Q: What is the target, and where does the binder sit on it?

A: It is a bacterial PIN domain-containing protein. The binder, an antibody Fv, is modelled against a mostly helical surface where hydrophobic patches lie among charged side chains. All structures and binding outcomes here are computational estimates, and none has been measured.

Q: Here is the target sequence: MKQKIYIETSVISYLVANTSKDLVIAAHQASTVDMWNQIDEFDVFISDMVIQESSRGDKKQSCDRLNKLKNIPALKIDDEAKKLAKALLDGKAIPEKCPEDALHISVAAINGIDVIITWNFKHINNPFTRKMIRTIIESKGIVCPEICSPEELIGENL

The starting design, numbered sequentially along each chain, is: VH: EVQLVQSGAEVKKPGASVKVSCKASGYTSDVLFTHWVRQAPGQGLEWIGGILPILGKTYYRRKFQGRVTMTADTSTSTVYMELSSLRSEDTAVYYCAREELDDDTGDYHLAYWGQGTLVTVSS VL: DVQVTQSPSSLSASVGDRVTITCRSSQSTNDLGLKSYLSWYLHKPGKAPQLLIYDASTRASGVPDRFSGSGSGTDFTLTISSLQPEDFATYYCLQQSLPSLTFGQGTKVEIK

Here is the predicted structure of the unmutated complex.
């Protein structure tokens, strides 16, 4: 069985963005391209939130982002996902000013996603936040997805 | 300047289908939603559904699920709405509307509207 | 399901009057992680709806200063500071949450 992965919006943004002069960002962009070239090894999902976020900003870049999302199944953000997202916000795992970050996590968890793929180190993919996310999600009887970067995903040749 | 031009008025019998077109002219973007909104006589505005043309991704109000189909032809900048199993209650003016994004605020709004298409359903 | 209620359903006013229309949503525009937008439209019979205000308070291009919007969360207000003859119309608030649109039932502003 292929692992189910959820692609969070920052991954799409890095995939289509012009190469950055910042060496760290450029390396992340390259890792994202490398992961994308191996995407067929996984069952890939996005959500309506990823579509909404990908349509924002510069229209040319939005076109590039949305083109990458063609034929990827989009998970619906239903009442169960919203309830879990509220639990993440109330539990302070995710800042109240960033409820969209909580929705990415909750929609993936509710739908049995194995791994969430994101470059959002500030609010999602850092050690303390991941610990709080897991604690809250598992307290609700839900299996918590793993959370990693594109670079981490391809490091094991999955 | 964006202009949305809809197909002309239609008269239909109950049980038939109608397909209304909405063609954008001027500068336009396939990455923003086009919505369909109707107004029946004596009633307010009612959202039917929307389509994101670049993906062909559609969302329909539950009331219309199963009777409405929206499609897009990005090569002609045209969106279509087809409503089947027509009833007298479907008599209305049907509008297409296209989102625009305010780049400064990140907010979406329905900046562009078609002229409306009267669909009359009568026996 | 988001519900949007306007008040009043109709009103009679004279040219020069100050008119206030309220809009209440069952879901906050910033609640539960989905960004949503509140906007106001003017609609006259035989014409397409016309955008007046978006993001609760931003006037659309070409809209006169007499139109203003305010509010946040669940409660929003459209104000016409001095009603003009061309302002007799039906006004709608709209809450837009990807991809769903929810219109208020409308407020008909009639000449007294």
């Amino acid at each position: 069985m292929k692992q189910k992965i959820y692609i969070e919006t920052s991954v799409i943004s890095y995939l289509v963005a012009n190469t950055s002069k910042d060496l760290v960002i450029a390396a992340h962009q390259a890792s994202t391209v490398d992961m994308w070239n191996q995407i067929d090894e996984f069952d890939v999902f996005i959500s309506d939130m990823v579509i909404q976020e990908s349509s924002r900003g510069d229209k040319k870049q939005s076109c590039d982002r949305l083109n990458k999302l063609k034929n990827i199944p989009a998970l619906k953000i239903d009442d169960e996902a919203k309830k879990l997202a509220k639990a993440l916000l109330d539990g302070k795992a995710i800042p109240e000013k960033c409820p969209e970050d909580a929705l990415h996590i909750s929609v993936a968890a509710i739908n049995g996603i194995d791994v969430i793929i994101t470059w959002n180190f500030k609010h999602i993919n850092n050690p303390f936040t991941r610990k709080m996310i897991r604690t809250i999600i598992e307290s609700k009887g839900i299996v918590c997805p793993e959370i990693c970067s594109p670079e981490e995903l391809i490091g094991e040749n999955l | 300047e964006v202009q949305l031009v809809q197909s002309g008025a239609e008269v239909k019998k109950p049980g038939a289908s109608v397909k209304v077109s909405c063609k954008a002219s001027g500068y336009t973007s396939d990455v923003l939603f086009t919505h369909w909104v109707r107004q029946a006589p004596g009633q307010g505005l009612e959202w039917i559904g929307g389509i994101l043309p670049i993906l062909g991704k559609t969302y329909y109000r539950r009331k219309f699920q199963g009777r409405v189909t929206m499609t897009a032809d990005t090569s002609t900048s045209t969106v279509y709405m087809e409503l089947s199993s027509l009833r007298s209650e479907d008599t209305a003016v049907y509008y297409c509307a296209r989102e625009e994004l305010d780049d400064d605020t990140g907010d979406y709004h329905l900046a562009y509207w078609g002229q409306g298409t009267l669909v009359t359903v009568s026996s | 399901d988001v519900q949007v209620t306007q008040s009043p359903s109709s009103l009679s006013a004279s040219v020069g009057d100050r008119v206030t229309i309220t809009c209440r949503s069952s879901q906050s525009t910033n609640d539960l992680g989905l960004k949503s937008y509140l906007s106001w439209y003017l609609h006259k019979p035989g014409k397409a709806p016309q955008l007046l205000i978006y993001d609760a308070s931003t006037r659309a291009s070409g809209v006169p200063d007499r139109f203003s919007g305010s509010g946040s969360g669940t409660d929003f207000t459209l104000t016409i500071s001095s009603l003009q003859p061309e302002d007799f119309a039906t006004y709608y608030c709209l809450q837009q949450s990807l991809p769903s649109l929810t219109f208020g039932q409308g407020t008909k502003v009639e000449i007294k």

How do they meet?

A: VH V31, L52, I54 and L55 gather around target L66. VH Y59 hydrogen-bonds to target D48, VH Y108 to target S55, and VH E100 forms a salt bridge with target K59. VL L32, L34 and L98 add nonpolar contacts. This design is the first running best.

Q: What happens with VL G33S and L34G?

A: Predicted binding is much weaker. VL G33 originally grazes target P99, while VL L34 rests on target M49 and L103. The candidate cannot be placed reliably. Stripping the leucine from that hydrophobic patch is a plausible cause, though the serine may contribute.

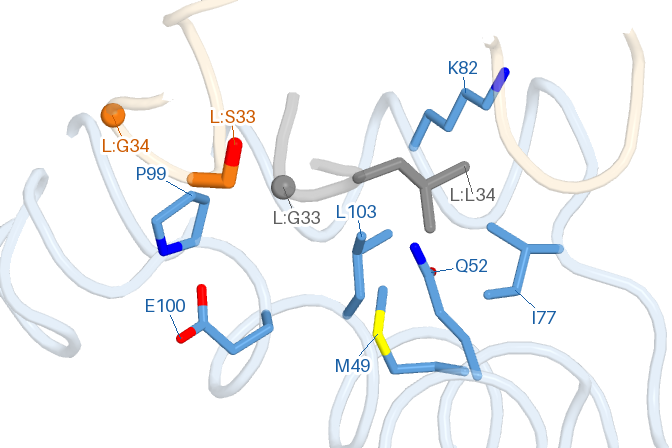
VL L34G and G33S are overlaid on the earlier pose near target M49, P99 and L103, with old side chains gray, new ones orange and target residues blue. These views use one predicted model apiece and draw its polar contacts as dashes; a bond that most other predictions lack is treated as absent in the text.

Q: And VH Y27I with VL L32Q?

A: This candidate is expected to be a weaker binder. Beforehand, VH Y27 only brushes target K59, and VL L32 lies against target K82 and K86. The new pose is uncertain. Glutamine may suit the lysines' hydrocarbon stems less well than leucine, but the two mutations are not tested separately.

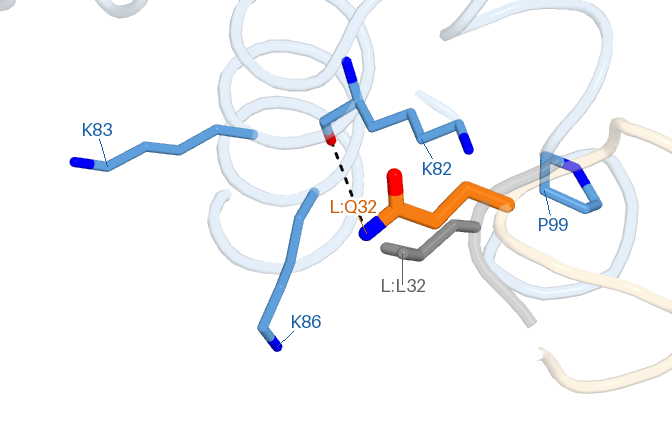
VL L32Q is shown with target K82, K86 and P99.

Q: What does VH L101K do?

A: It is predicted to be harmful. This CDR-H3 leucine makes only glancing contact with target G57, and the lysine version has no dependable pose. That contact explains little, although a positive charge might be unwelcome near target R56 and K59.

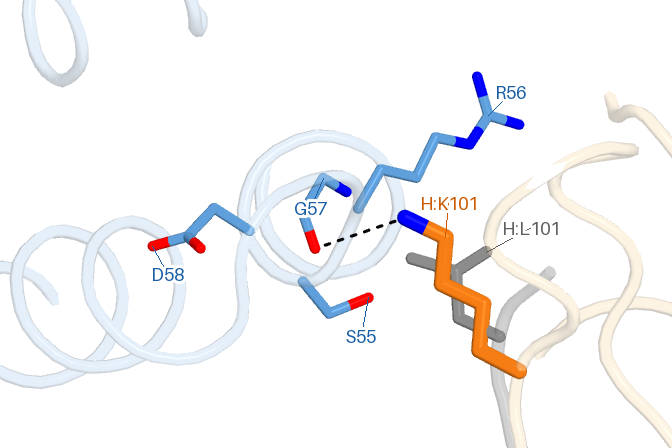
VH L101K appears beside target S55, R56, G57 and D58.

Q: How about VH L52V and L55W?

A: Predicted binding is weaker, so the start remains the running best. Both CDR-H2 leucines touch target L66, and VH L55 also reaches target I51, L69 and K70. The replacements' contacts are unresolved. Shrinking one side chain while enlarging its neighbor may spoil a close fit.

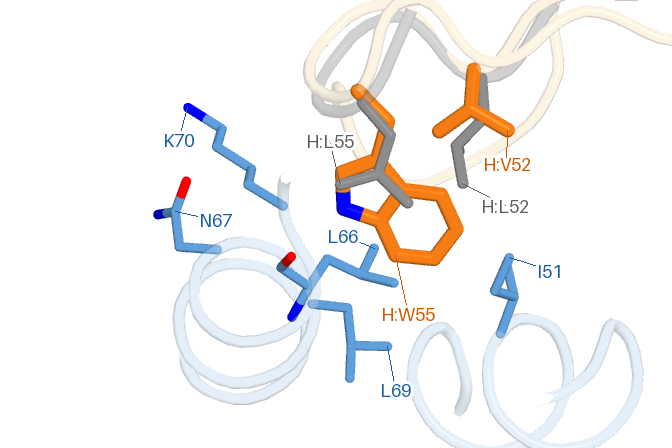
VH L52V and L55W are laid onto the earlier pose by target I51, L66, L69 and K70.

Q: What about VH V31I with VH D103E?

A: Predicted binding is stronger, and both mutations enter the running best. VH I31 keeps valine's contacts with target C63 and L66 and adds target K59. VH E103 also reaches that lysine, where aspartate has no lasting contact. Each side chain gains a carbon, so extra reach may help, though neither can be credited alone. Elsewhere, VL D31 gains a salt bridge to target K82, VL L32 meets target P99, and the VL G33 backbone hydrogen-bonds to target Q52.

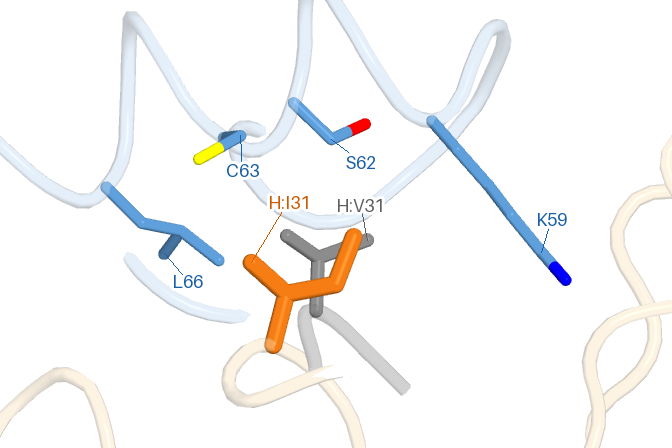
VH V31I is shown with target K59, S62, C63 and L66.

Q: How does VH D107A fare?

A: It is predicted to be harmless, with no gain, and is not carried forward. Neither side chain engages the target steadily. The hydrogen bond from VL G33 to target Q52 disappears without evident cost.

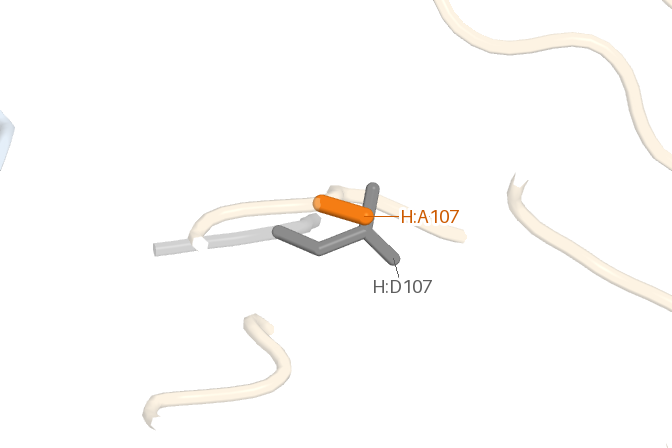
VH D107A is shown with no target residue close enough to draw.

Q: And VH L55Q with VH Y59K?

A: The candidate is expected to be a much weaker binder. In the running best, VH L55 nestles against target I51, L69 and K70, while VH Y59 leans on target D48 and hydrogen-bonds to it. No trustworthy pose emerges afterward. Glutamine probably fits the hydrophobic patch poorly, and lysine, despite its complementary charge, lacks tyrosine's flat ring. Either could account for the drop.

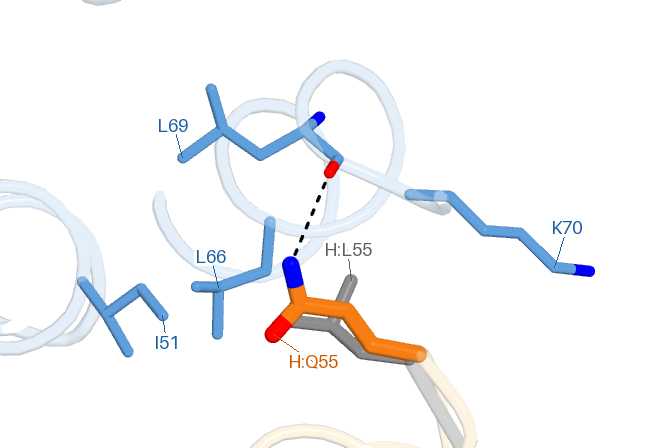
VH L55Q appears among target I51, L66, L69 and K70.

Q: What comes of VH I31F and K57V?

A: Together they are predicted to be harmful. Phenylalanine keeps target C63 and L66 but trades target K59 for N67. VH position 57 goes from skimming target A74 to contacting target I51. VH I54 shifts from target L66 and N67 to K70, VL Y37 meets target R56, and the VL D31 salt bridge is lost. The bulky ring may be displacing its neighbors.

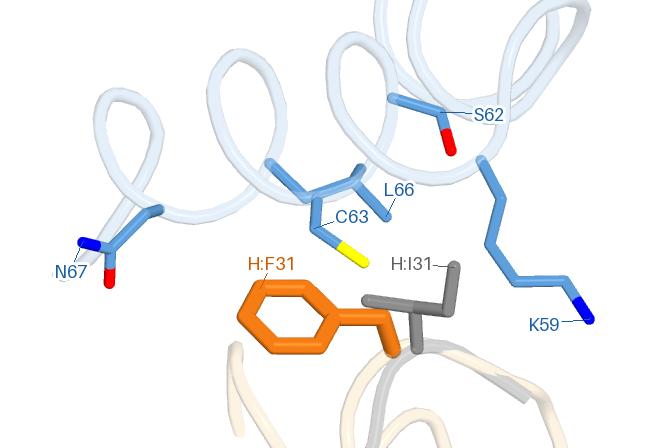
VH I31F is shown with target K59, C63, L66 and N67.

Q: What about VH E103T with VL L34I?

A: Predicted binding is far weaker. Threonine loses glutamate's contact with target K59, and isoleucine keeps target M49 and L103 but loses I77. Contacts from VL L32 to target P99, VL G33 to target Q52 and VL L98 to target I51 also vanish. Both replacements branch close to the backbone, which may limit their reach.

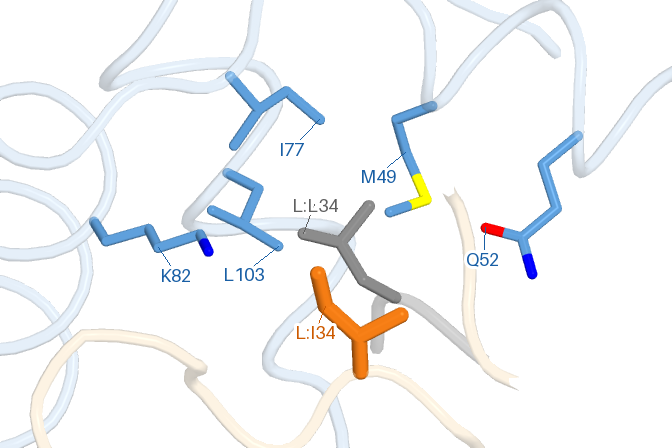
VL L34I appears with target M49, I77 and L103.

Q: And VH I54V with VL P99K?

A: This is expected to be a weaker binder. VH I54 touches target L66 and N67, whereas the smaller valine retains only L66. VL P99 grazes target D48, and lysine merely skims target D48 and I77 without a salt bridge. The pair seems to give up packing for little return.

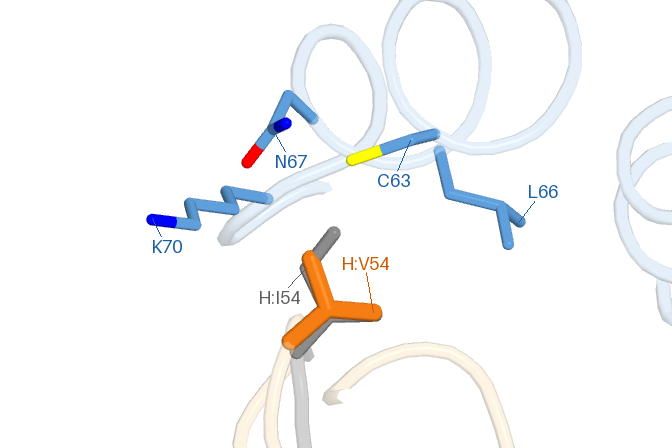
VH I54V is shown beside target C63, L66, N67 and K70.

Q: How do VH Y59R and VL K35E fare?

A: They are predicted to be very harmful. VL K35 sits near the like-charged target R56, so glutamate looks attractive, but the candidate also removes the tyrosine that hydrogen-bonds to target D48. Its placement is unreliable. Both candidates replacing VH Y59 fall sharply, which suggests that it matters, though each carries another mutation.

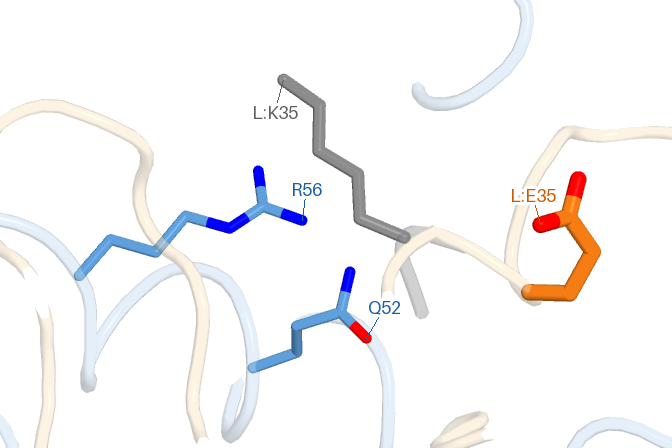
VL K35E is overlaid on the earlier pose near target Q52 and R56.

Q: What happens with VH Y108V and H109Y?

A: Predicted binding is stronger, making this the running best. The contacts do not explain why. Valine gives up tyrosine's hydrogen bond to the target S55 backbone, and VH position 109 has no stable target contact before or after. The VL D31 salt bridge, the VL G33 hydrogen bond and the contact of VL L98 with target D48 also go. An effect on the shape of CDR-H3 is one possibility.

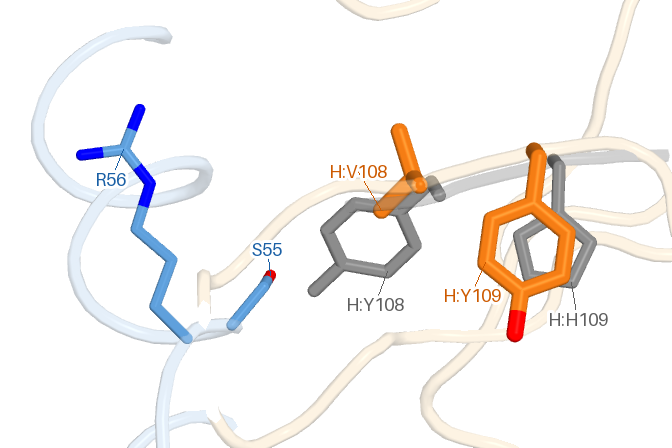
VH Y108V and H109Y are shown with target S55 and R56.

Q: What does VH I54L do?

A: It is predicted to be harmful. Leucine keeps isoleucine's contacts with target L66 and N67 and even adds K70, so lost contact is not the reason. Taken with the valine candidate, this hints that isoleucine's particular shape suits the site.

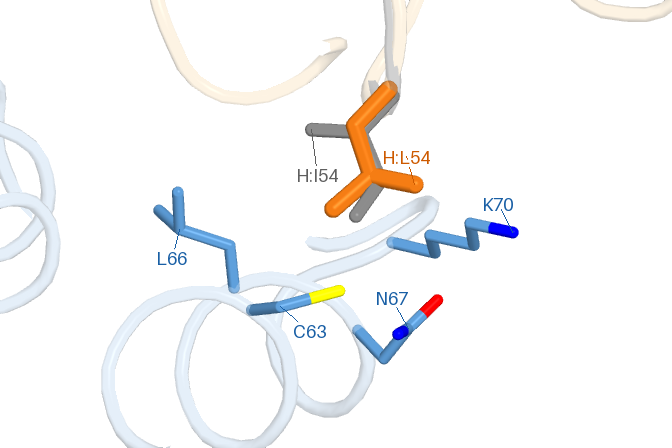
VH I54L appears beside target C63, L66, N67 and K70.

Q: And VL K35W?

A: Predicted binding is weaker. With lysine, the backbone here hydrogen-bonds to target Q52. Tryptophan instead lies against target Q52 and R56, and VH L101 also meets that arginine. The added packing apparently does not repay the lost bond.

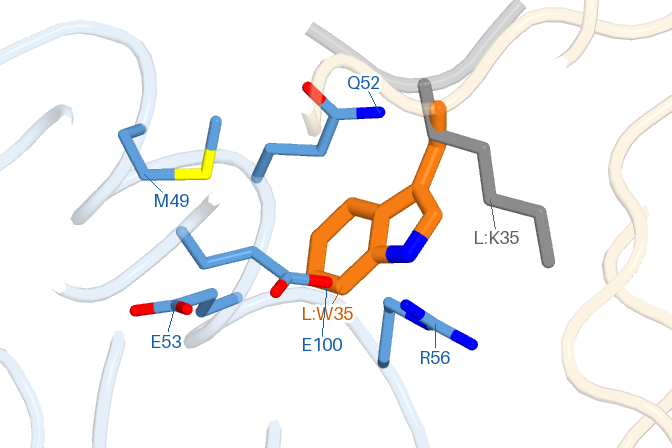
VL K35W is shown with target M49, Q52, E53 and R56.

Q: What about VH I31A with VL S97G?

A: Predicted binding is about the same, and the running best stays. Alanine loses target K59 and only brushes target C63 and L66, while VL position 97 makes no steady contact either way. Meanwhile, VL D31 regains its salt bridge to target K82, and VL L98 settles on target D48 and I51. Those gains may compensate, or isoleucine may contribute little.

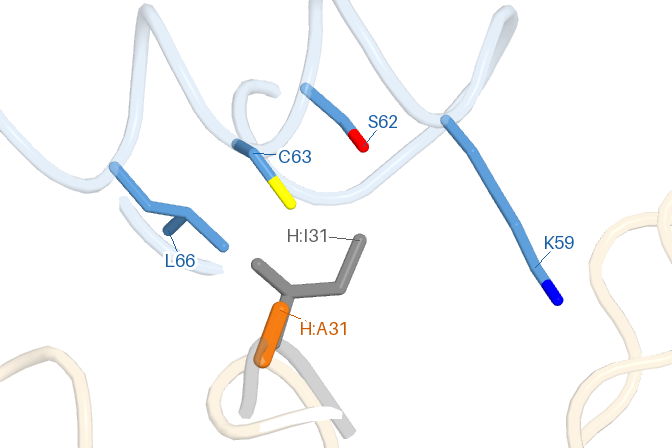
VH I31A appears with target K59, S62, C63 and L66.

Q: How about VH E103I with VL Y37H?

A: The candidate is expected to be a far weaker binder. VH E103 lies against target K59, despite the like charge of target D58 nearby, and VL Y37 lightly touches target R56. The new arrangement is too uncertain to read. Both candidates removing this glutamate fare badly, suggesting that it suits the lysine, though neither isolates it.

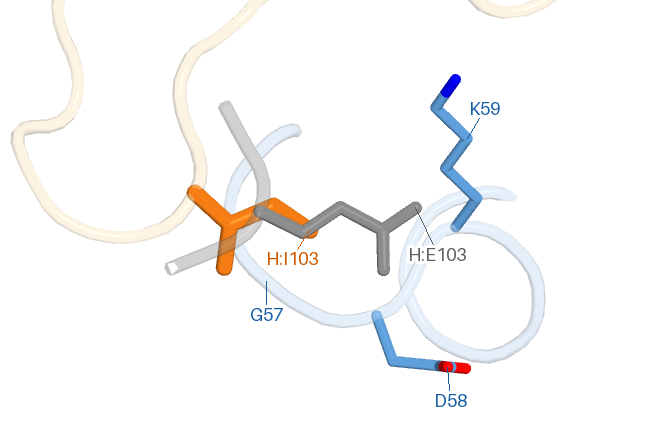
VH E103I is laid onto the earlier pose by target G57, D58 and K59.

Q: What does VL P99T do?

A: Predicted binding is much stronger, and the mutation joins the running best. Proline has no consistent target contact, whereas threonine rests against target D48. Its neighbor VL L98 also gains target D48 and I51. Removing proline's backbone constraint may let CDR-L3 settle closer.

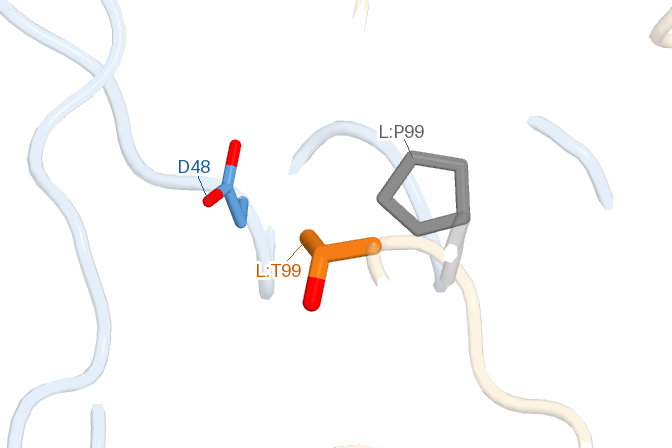
VL P99T is shown beside target D48.

Q: Which design is best overall?

A: The one carrying VH V31I, D103E, Y108V and H109Y with VL P99T. Its interface is confidently modelled, and its predicted binding is much stronger than the start's.

Its sequence is: VH: EVQLVQSGAEVKKPGASVKVSCKASGYTSDILFTHWVRQAPGQGLEWIGGILPILGKTYYRRKFQGRVTMTADTSTSTVYMELSSLRSEDTAVYYCAREELDEDTGDVYLAYWGQGTLVTVSS VL: DVQVTQSPSSLSASVGDRVTITCRSSQSTNDLGLKSYLSWYLHKPGKAPQLLIYDASTRASGVPDRFSGSGSGTDFTLTISSLQPEDFATYYCLQQSLTSLTFGQGTKVEIK

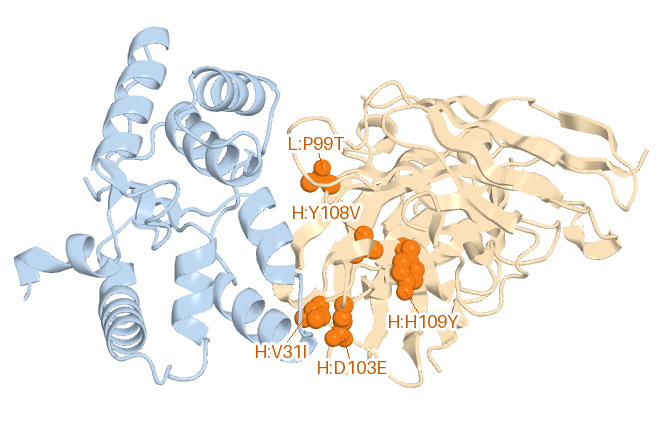
The whole final complex shows the target in pale blue and the binder in pale orange, with side chains that differ from the start as orange spheres.

Q: So what does this target want from a binder?

A: The predictions favor medium-sized aliphatic side chains on its hydrophobic patches. VH I54 and L55 cover the area around target L66, joined by VH I31, where alanine also appears tolerable. VL L34 covers target M49 and I77, and VL L32 lies among target K82, K86 and L103.

Around target D48, they favor the hydrogen-bonding ring of VH Y59 together with VL L98 and T99, that threonine being the only gain traced to a single mutation. Acidic VH E100 and E103 suit target K59, while hydrogen bonds link the VL K35 backbone to target Q52 and VL Y37 to target R56.

They disfavor lysine at VH 101, leucine at VH 54 and tryptophan at VL 35. Less certainly, because the mutations come in pairs, they disfavor large aromatics near target L66, replacing the interface leucines, removing VH E103, and putting a positive charge in place of VH Y59.